Designing a minibinder for a Caudoviricetes head-to-tail adaptor

The target is a head-to-tail adaptor from Caudoviricetes.

Target sequence: MAEQSAIDAVKLQLADEANDLGITDVVIGGWLDSGLTETKTILAGWRAIAAKSAATEDVSESGSSRTIRLHERAIEMIRDWQSRADAEDKATMTDPLGRGRFASHRITRV

Starting binder sequence: MKTAKELLKEAKELLKKLKKLTAGSPPFQGAIEYNEQILEILVAAADGGYDDERLKEIFEFILDDLEEMYEAVKKLKKKQKSQ

This is the structural model for those sequences.
Amino acid sequence: MAEQSAIDAVKLQLADEANDLGITDVVIGGWLDSGLTETKTILAGWRAIAAKSAATEDVSESGSSRTIRLHERAIEMIRDWQSRADAEDKATMTDPLGRGRFASHRITRV
Amino acid sequence: MKTAKELLKEAKELLKKLKKLTAGSPPFQGAIEYNEQILEILVAAADGGYDDERLKEIFEFILDDLEEMYEAVKKLKKKQKSQ
């Protein structure tokens, strides 16, 4: 089971609104328990924020300035946390025998 | 280049596989259901006429998350089985 301290560390990196958007301790803990690293869990959180704030923005008529800013921030945070996750994956691909697994059978998604 | 419909289909297939792989005991069912909820919200937004390019990008993000979860759970299950 994911420790509360890891859940709390993830929460510190997400928006204050995350809990209201359904990104609760249960969800974060579940992402960590599935095997995601803290970095990838934070990334998943910001991607969910982007998705929910995009849907709210799509209603368009009464979206608040705060929701629009949150969506834009989420896109920026996704870029940052994606870069961190890529660096993490690169570090874990290092094999004592020196084989470059990154280049073998994986295609980087857009 | 995949369409939004193709991405949605892939995401739903991954969710189904993830649910089957984790059936019986996993404590992270809430996280899986949350990802499914997010995907359903995006489908509804697409039907409402939101910018298809942004929604397609976000679909790709959610698909990537599901792939990472699926691969991570496979590794956990493989380690357990090897013991």
């Amino acid at each position: 089971m994911a420790e509360q301290s890891a859940i709390d560390a993830v929460k510190l990196q997400l928006a204050d609104e995350a809990n209201d958007l359904g990104i609760t301790d249960v969800v974060i803990g579940g992402w960590l328990d599935s095997g995601l690293t803290e970095t990838k869990t934070i990334l998943a959180g910001w991607r969910a924020i982007a998705a929910k704030s995009a849907a709210t923005e799509d209603v368009s008529e009464s979206g608040s300035s705060r929701t629009i800013r949150l969506h834009e921030r989420a896109i920026e945070m996704i870029r940052d946390w994606q870069s961190r996750a890529d660096a993490e994956d690169k570090a874990t691909m290092t094999d004592p025998l020196g084989r470059g697994r990154f280049a073998s059978h994986r295609i980087t998604r857009v | 280049m995949k369409t939004a419909k193709e991405l949605l289909k892939e995401a739903k297939e991954l969710l189904k596989k993830l649910k089957k792989l984790t059936a019986g005991s996993p404590p992270f069912q809430g996280a899986i259901e949350y990802n499914e909820q997010i995907l359903e919200i995006l489908v509804a937004a697409a039907d409402g006429g939101y910018d298809d390019e942004r929604l397609k990008e976000i679909f790709e993000f959610i698909l990537d998350d599901l792939e990472e979860m699926y691969e991570a759970v496979k590794k956990l299950k493989k380690k357990q089985k090897s013991q």

All structures and outcomes here are computed predictions about the interface, untested by experiment.

Trial 1. The starting binder, the first template, receives Q37M and M69A. Its Q37 hydrogen-bonds to target K52, and its M69 rests against target W31 and L36. The calculation strongly disfavors the pair. No reliable bound arrangement emerges, so there are no new contacts to inspect. Losing either the polar amide or the methionine's hydrophobic bulk could be responsible.

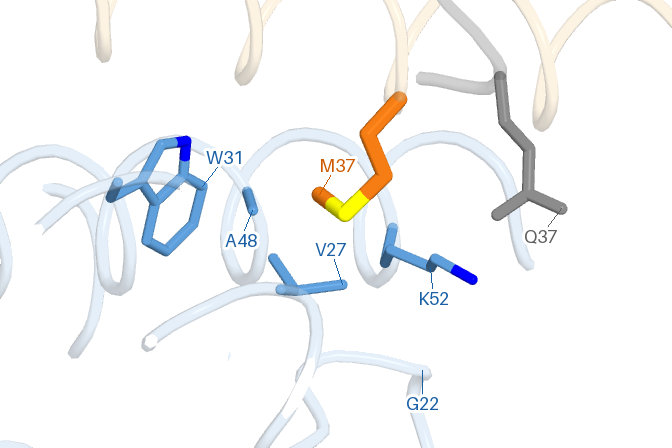
Q37M near target W31, A48 and K52, with the old side chain gray, the new one orange and target residues blue. Only one of the repeated predictions is pictured each time, with dashes for its possible hydrogen bonds; the description keeps to bonds found in a majority of the models.

Trial 2. The replacements are Y50R and E68D. Binder loop residue Y50 touches target A54 and D58, while E68 forms a salt bridge with target K40 but lies near the like-charged target D89. This design is favored and becomes the template. R50 hydrogen-bonds to the backbone of target A54 and pairs with target E57. D68 still touches K40, without the salt bridge or the close approach to D89. Better charge matching at either site may explain the gain.

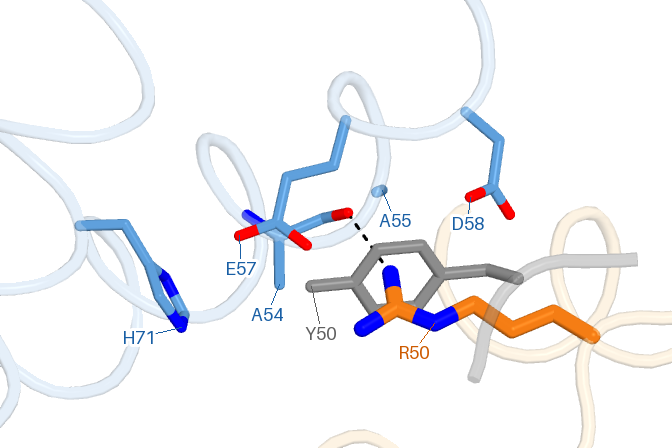
Y50R beside target A54, E57 and D58.

Trial 3. M1W, I38V and R50H come together. Binder M1 has no lasting target contact, I38 lies against target A48 and K52, and R50 engages target A54 and E57. The combination is disfavored. Neither W1 nor H50 holds onto the target, and V38 only grazes it. The lost salt bridge and reduced packing are both plausible costs.

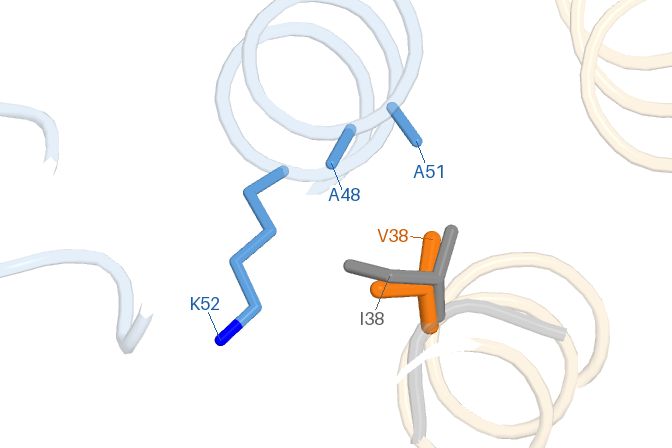
I38V beside target A48, A51 and K52.

Trial 4. This trial combines F28Y, I38A and E67M. Binder F28 contacts target D33 and S34, I38 meets target A48 and K52, and E67 has no persistent partner. The calculation disfavors the result. Y28 keeps the same neighbors and M67 stays unengaged, but A38 loses contact with the target. Shortening residue 38 is again a suspect, though it is not tested alone.

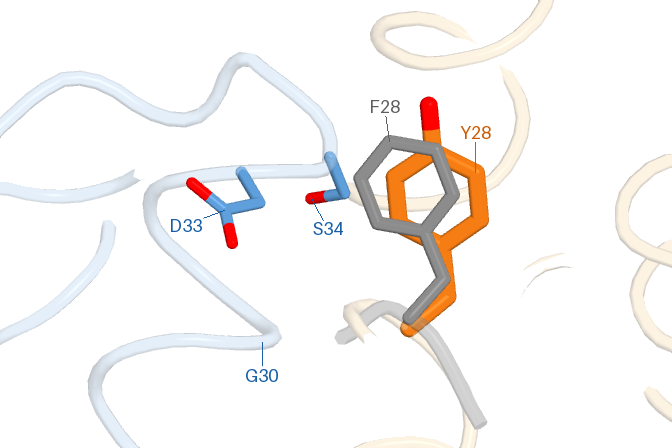
F28Y near target G30, D33 and S34.

Trial 5. The binder receives Y34H, N35Y and E67F. Y34 hydrogen-bonds to the backbone of target L21 and nestles among target G22, I23, V27, W31, A48 and K52. N35 hydrogen-bonds to target W31, and E67 is unengaged. The calculation is essentially indifferent, and the template stays. H34 retains only V27 and W31, Y35 both bonds to and presses against W31, and F67 finds no partner. Added packing at 35 may offset losses at 34.

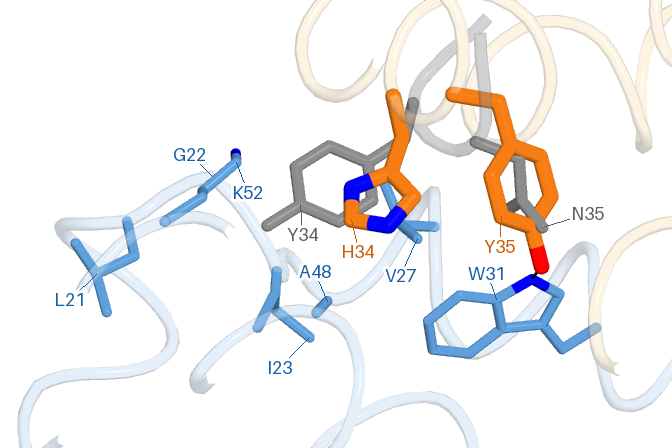
Y34H and N35Y with target L21, V27 and W31.

Trial 6. F28Q alone replaces a ring on binder helix 2 that rests against target D33 and S34. The replacement is favored and enters the template. Q28 keeps both neighbors and adds a hydrogen bond to the D33 backbone. This polar patch may prefer a less bulky, nonaromatic side chain, although contacts also shift elsewhere.

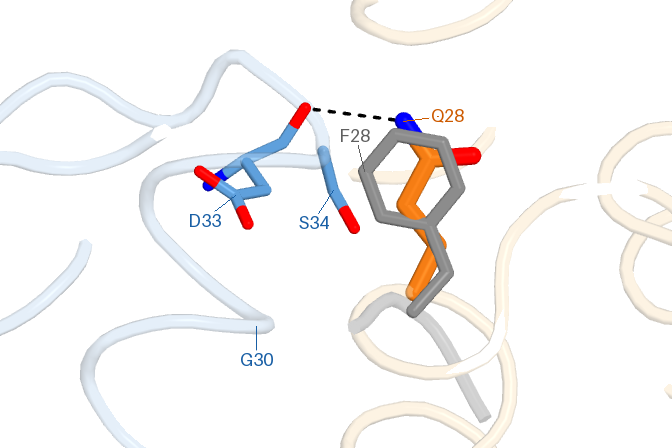
F28Q near target G30, D33 and S34.

Trial 7. R54K, D65N and L76I all fall on binder helix 3. R54 contacts target H71 and I75, D65 touches target A44 and forms a salt bridge with target R47, and L76 meets target S34. The set is disfavored by the calculation. K54 keeps a hydrogen bond to H71 but leaves I75, and I76 only skims the surface. N65 hydrogen-bonds to R47 and the A44 backbone, but these neutral bonds may not make up for a charge pair.

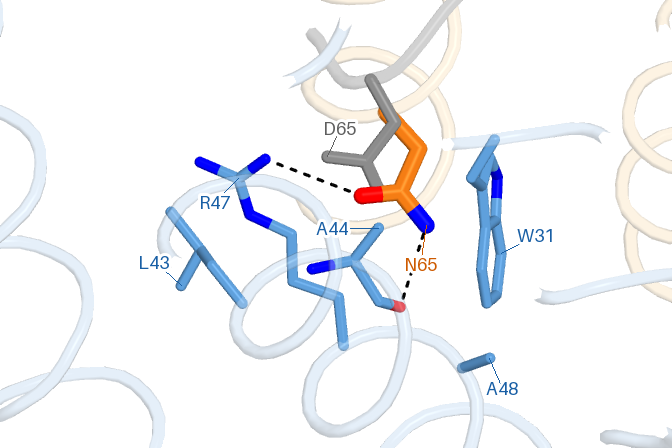
D65N among target W31, A44 and R47.

Trial 8. Next come Y34Q and D65E. Binder Y34 bonds to the target L21 backbone and covers the patch around target V27 and W31, while D65 pairs with target R47. The calculation disfavors this variant. Q34 touches V27 and hydrogen-bonds to target K52, giving up most of the ring's packing. E65 bonds to W31 instead of pairing with R47, which suggests that side-chain length matters as well as charge.

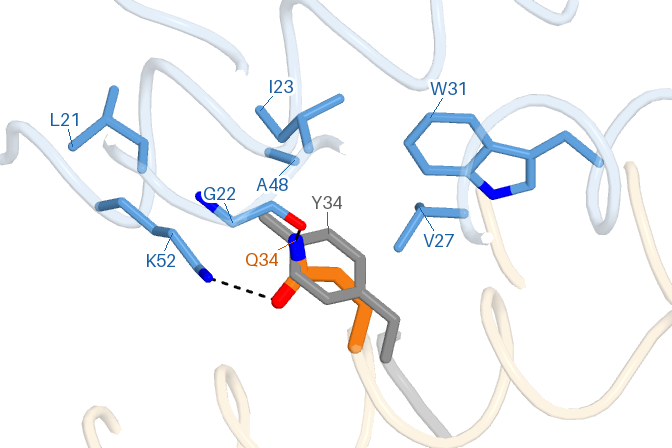
Y34Q with target L21, V27, W31 and K52.

Trial 9. The replacements are A31E, I58F and F61E. Binder A31 sits against target G30 and W31, I58 against target A50 and A51, and F61 against target R47 and I78. The design is heavily disfavored, and its placement on the target is uncertain. Burying carboxylates at formerly nonpolar positions could be costly, as could crowding at 58, but these effects cannot be separated.

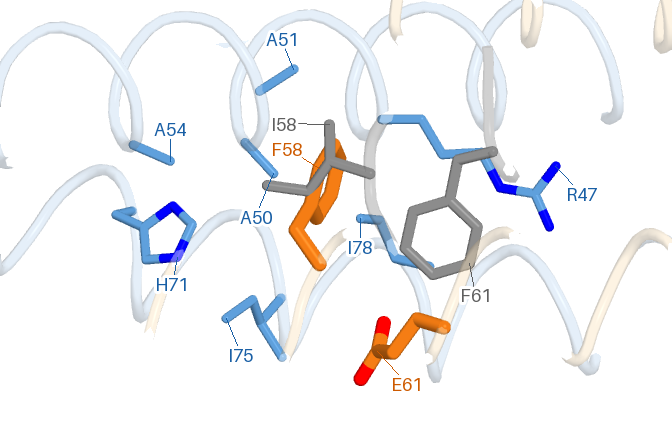
I58F and F61E near target R47, A50, A51 and I78.

Trial 10. I38H is paired with D68K. Binder I38 contacts target A48 and K52, whereas D68 lightly brushes target L36 and K40. The pair is disfavored. H38 fits against target A48, A51 and K52, and K68 touches K40 while approaching target R47. Repulsion between positive charges is a likely cost, and the more polar histidine may also suit the alanine surface poorly.

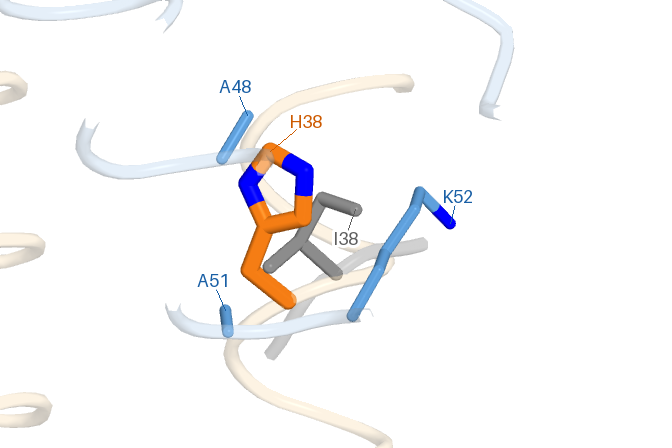
I38H beside target A48, A51 and K52.

Trial 11. Here the binder takes I41V and F61Y. I41 only grazes target K52 and A55, while F61 lies against target R47 and I78. The calculation shows no real preference, so neither replacement is kept. V41 remains marginal and Y61 has the same partners as before, suggesting that a hydroxyl is tolerated when the ring is preserved.

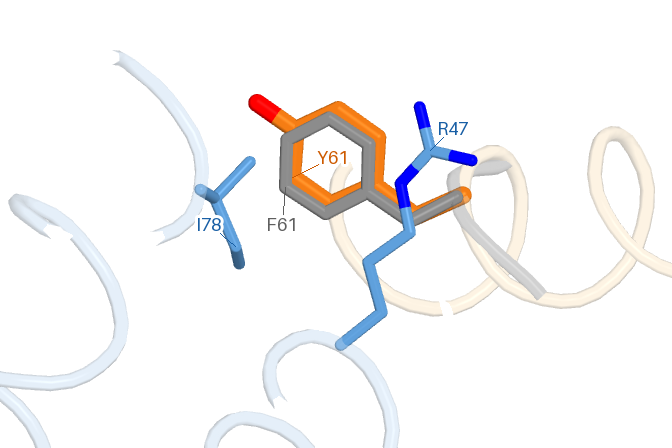
F61Y beside target R47 and I78.

Trial 12. P27G, N35D and L76F are combined. Binder P27 skims target G30 and D33, N35 hydrogen-bonds to target W31, and L76 touches target S34. The calculation disfavors them as a group. G27 stays peripheral, D35 loses the hydrogen bond, and F76 makes no stable contact. The losses at 35 and 76 seem the likelier causes.

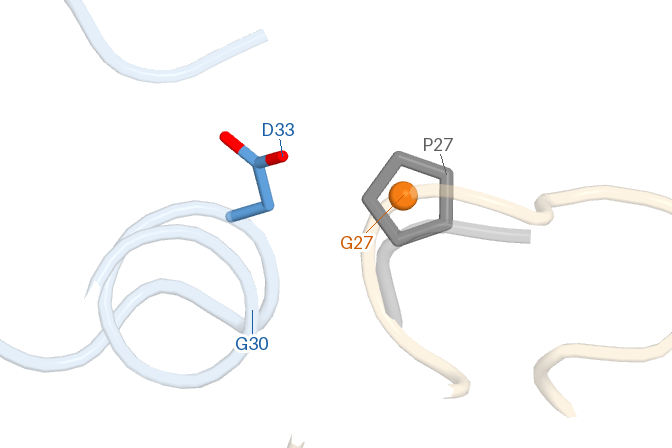
P27G near target G30 and D33.

Trial 13. V73Y and L76Q alter binder residues that both touch target S34, with V73 also forming a backbone-to-backbone hydrogen bond to it. This variant is disfavored. Both new residues make only glancing contact, and the backbone bond disappears. A bulky ring at 73 may prevent close approach, though the replacement at 76 could contribute.

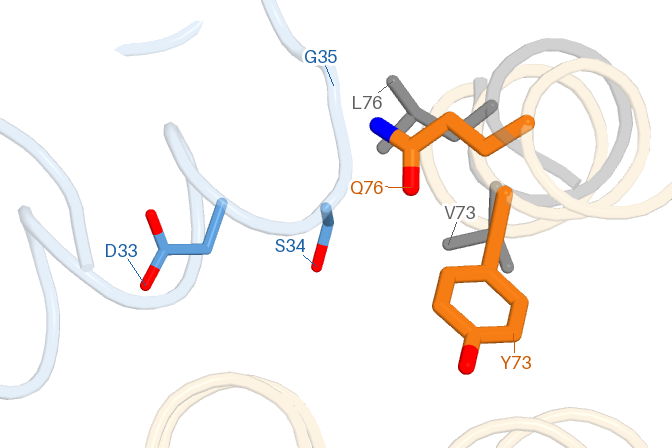
L76Q and V73Y near target D33, S34 and G35.

Trial 14. The template receives Y34F and D65K. Its Y34 bonds to the target L21 backbone and packs around target V27 and W31, and its D65 pairs with target R47. The result is strongly disfavored by the calculation, with no dependable model of the complex. Phenylalanine lacks the hydrogen-bonding hydroxyl, and lysine would bring a positive charge toward R47. Charge reversal is a plausible major cost, but it is not isolated.

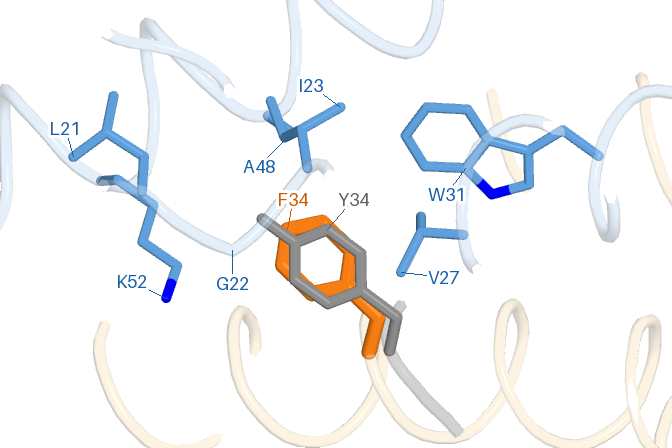
Y34F with target L21, V27 and W31.

Trial 15. Y34L and I41E lie on binder helix 2. Y34 reaches target L21, G22, I23, V27, W31 and A48, while I41 scarcely meets target K52 and A55. The calculation disfavors the pair. E41 gains a salt bridge with K52, but L34 keeps only G22, V27 and W31. The new charge pair may be too little to replace the tyrosine's reach and backbone hydrogen bond.

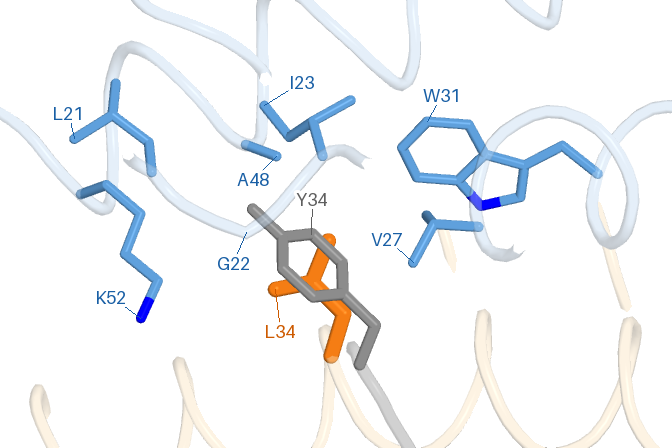
Y34L with target L21, G22, V27 and W31.

Trial 16. This trial joins N35Y, L42E and D65N. Binder N35 bonds to target W31, L42 rests on target A51, and D65 pairs with target R47. The combination is sharply disfavored. Y35 bonds to and packs against W31, as in trial 5, while E42 hardly engages and N65 trades the salt bridge for hydrogen bonds. Losing both hydrophobic contact at 42 and charge at 65 probably outweighs any benefit at 35.

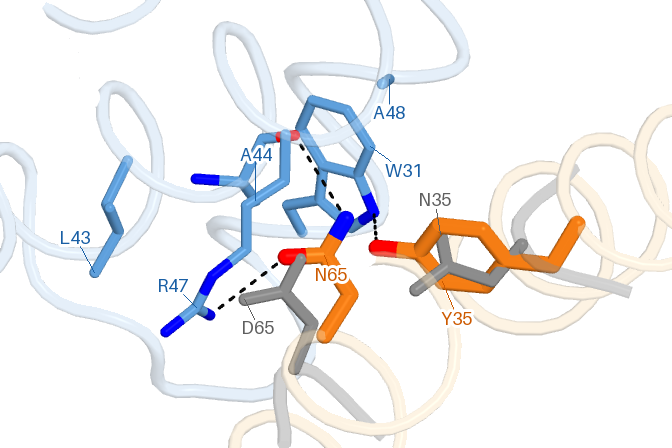
D65N and N35Y near target W31, A44 and R47.

Trial 17. The replacements are P27N and V73T. Binder P27 brushes target G30 and D33, and V73 contacts target S34 through packing and a backbone hydrogen bond. The design is neither favored nor disfavored, leaving the template unchanged. N27 stays peripheral, while T73 preserves the backbone bond and adds another to the S34 backbone. Threonine's valine-like shape may explain why it is tolerated.

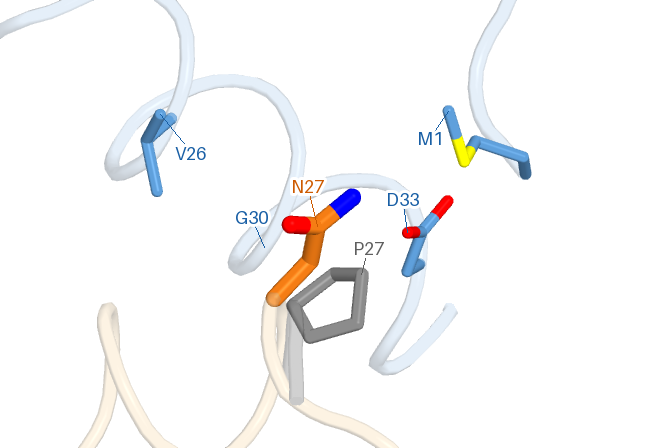
P27N near target M1, V26, G30 and D33.

Trial 18. M1S, P27G and Q28V are made together. Binder M1 has no steady partner, P27 grazes target G30 and D33, and Q28 touches target D33 and S34 while bonding to the D33 backbone. The calculation favors this design, which becomes the template. S1 remains unengaged and G27 marginal. V28 keeps both neighbors without the hydrogen bond, and binder N35 gains packing against target W31. A compact residue at 28 may help helix 2 settle, but no single replacement can take the credit.

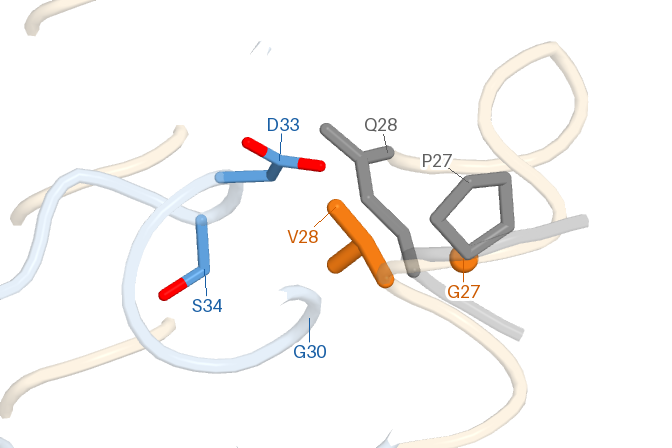
Q28V and P27G near target G30, D33 and S34.

Trial 19. R54K alone changes a binder arginine that hydrogen-bonds to target H71 and touches target I75. The calculation rates it about level with the template, and R54 is retained. K54 makes only faint contact with H71, so the arginine's interactions appear to add little to predicted binding.

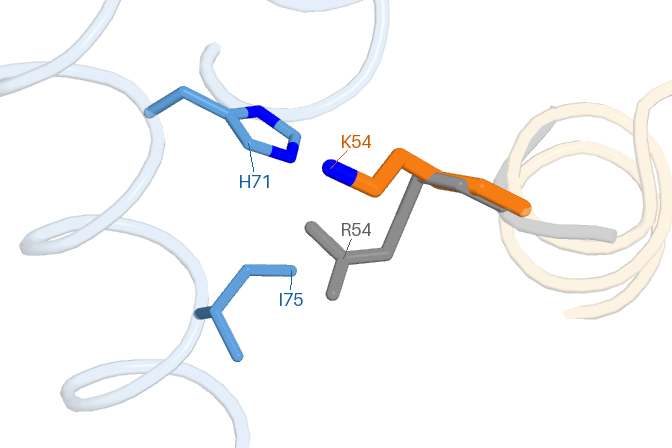
R54K beside target H71 and I75.

The best design overall comes from trial 18 and carries M1S, P27G, F28V, Y50R and E68D relative to the start. The calculation strongly favors it over the starting binder and predicts its interface with confidence.

Final binder sequence: SKTAKELLKEAKELLKKLKKLTAGSPGVQGAIEYNEQILEILVAAADGGRDDERLKEIFEFILDDLEDMYEAVKKLKKKQKSQ

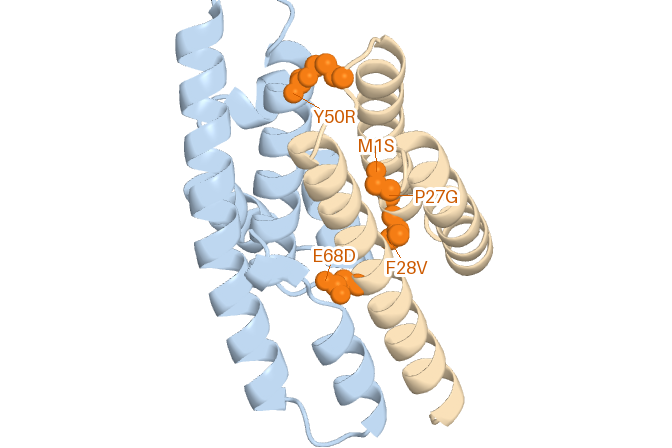
The final complex, with the target pale blue, the binder pale orange and side chains that differ from the start as orange spheres.

The predictions favor a binder that lays nonpolar side chains from helices 2 and 3 over target W31 and the alanine-rich surface around target A51. Because most replacements come in groups, the preferences of individual positions are inferences. On the binder, they point to a small A31, tyrosine at 34 for broad packing and a hydrogen bond to the target backbone, and a residue at 35 that bonds to target W31. Hydrophobic I38, L42, I58, I62 and M69, with an aromatic ring at 61, complete this face.

Around it, the predictions favor binder R50 opposite target E57 and binder D65 opposite target R47. Binder D68 pairs with target R101 in the final model. Near target S34, valine or glutamine suits binder position 28, and valine or threonine suits 73. Binder positions 1, 27, 41, 54 and 67 look less demanding. The changes to avoid are those found in disfavored designs: positive charge at 65 or 68, loss of aspartate at 65, carboxylates at 31, 42 or 61, smaller side chains at 38 or 69, nonaromatic residues at 34, and a bulky ring at 73.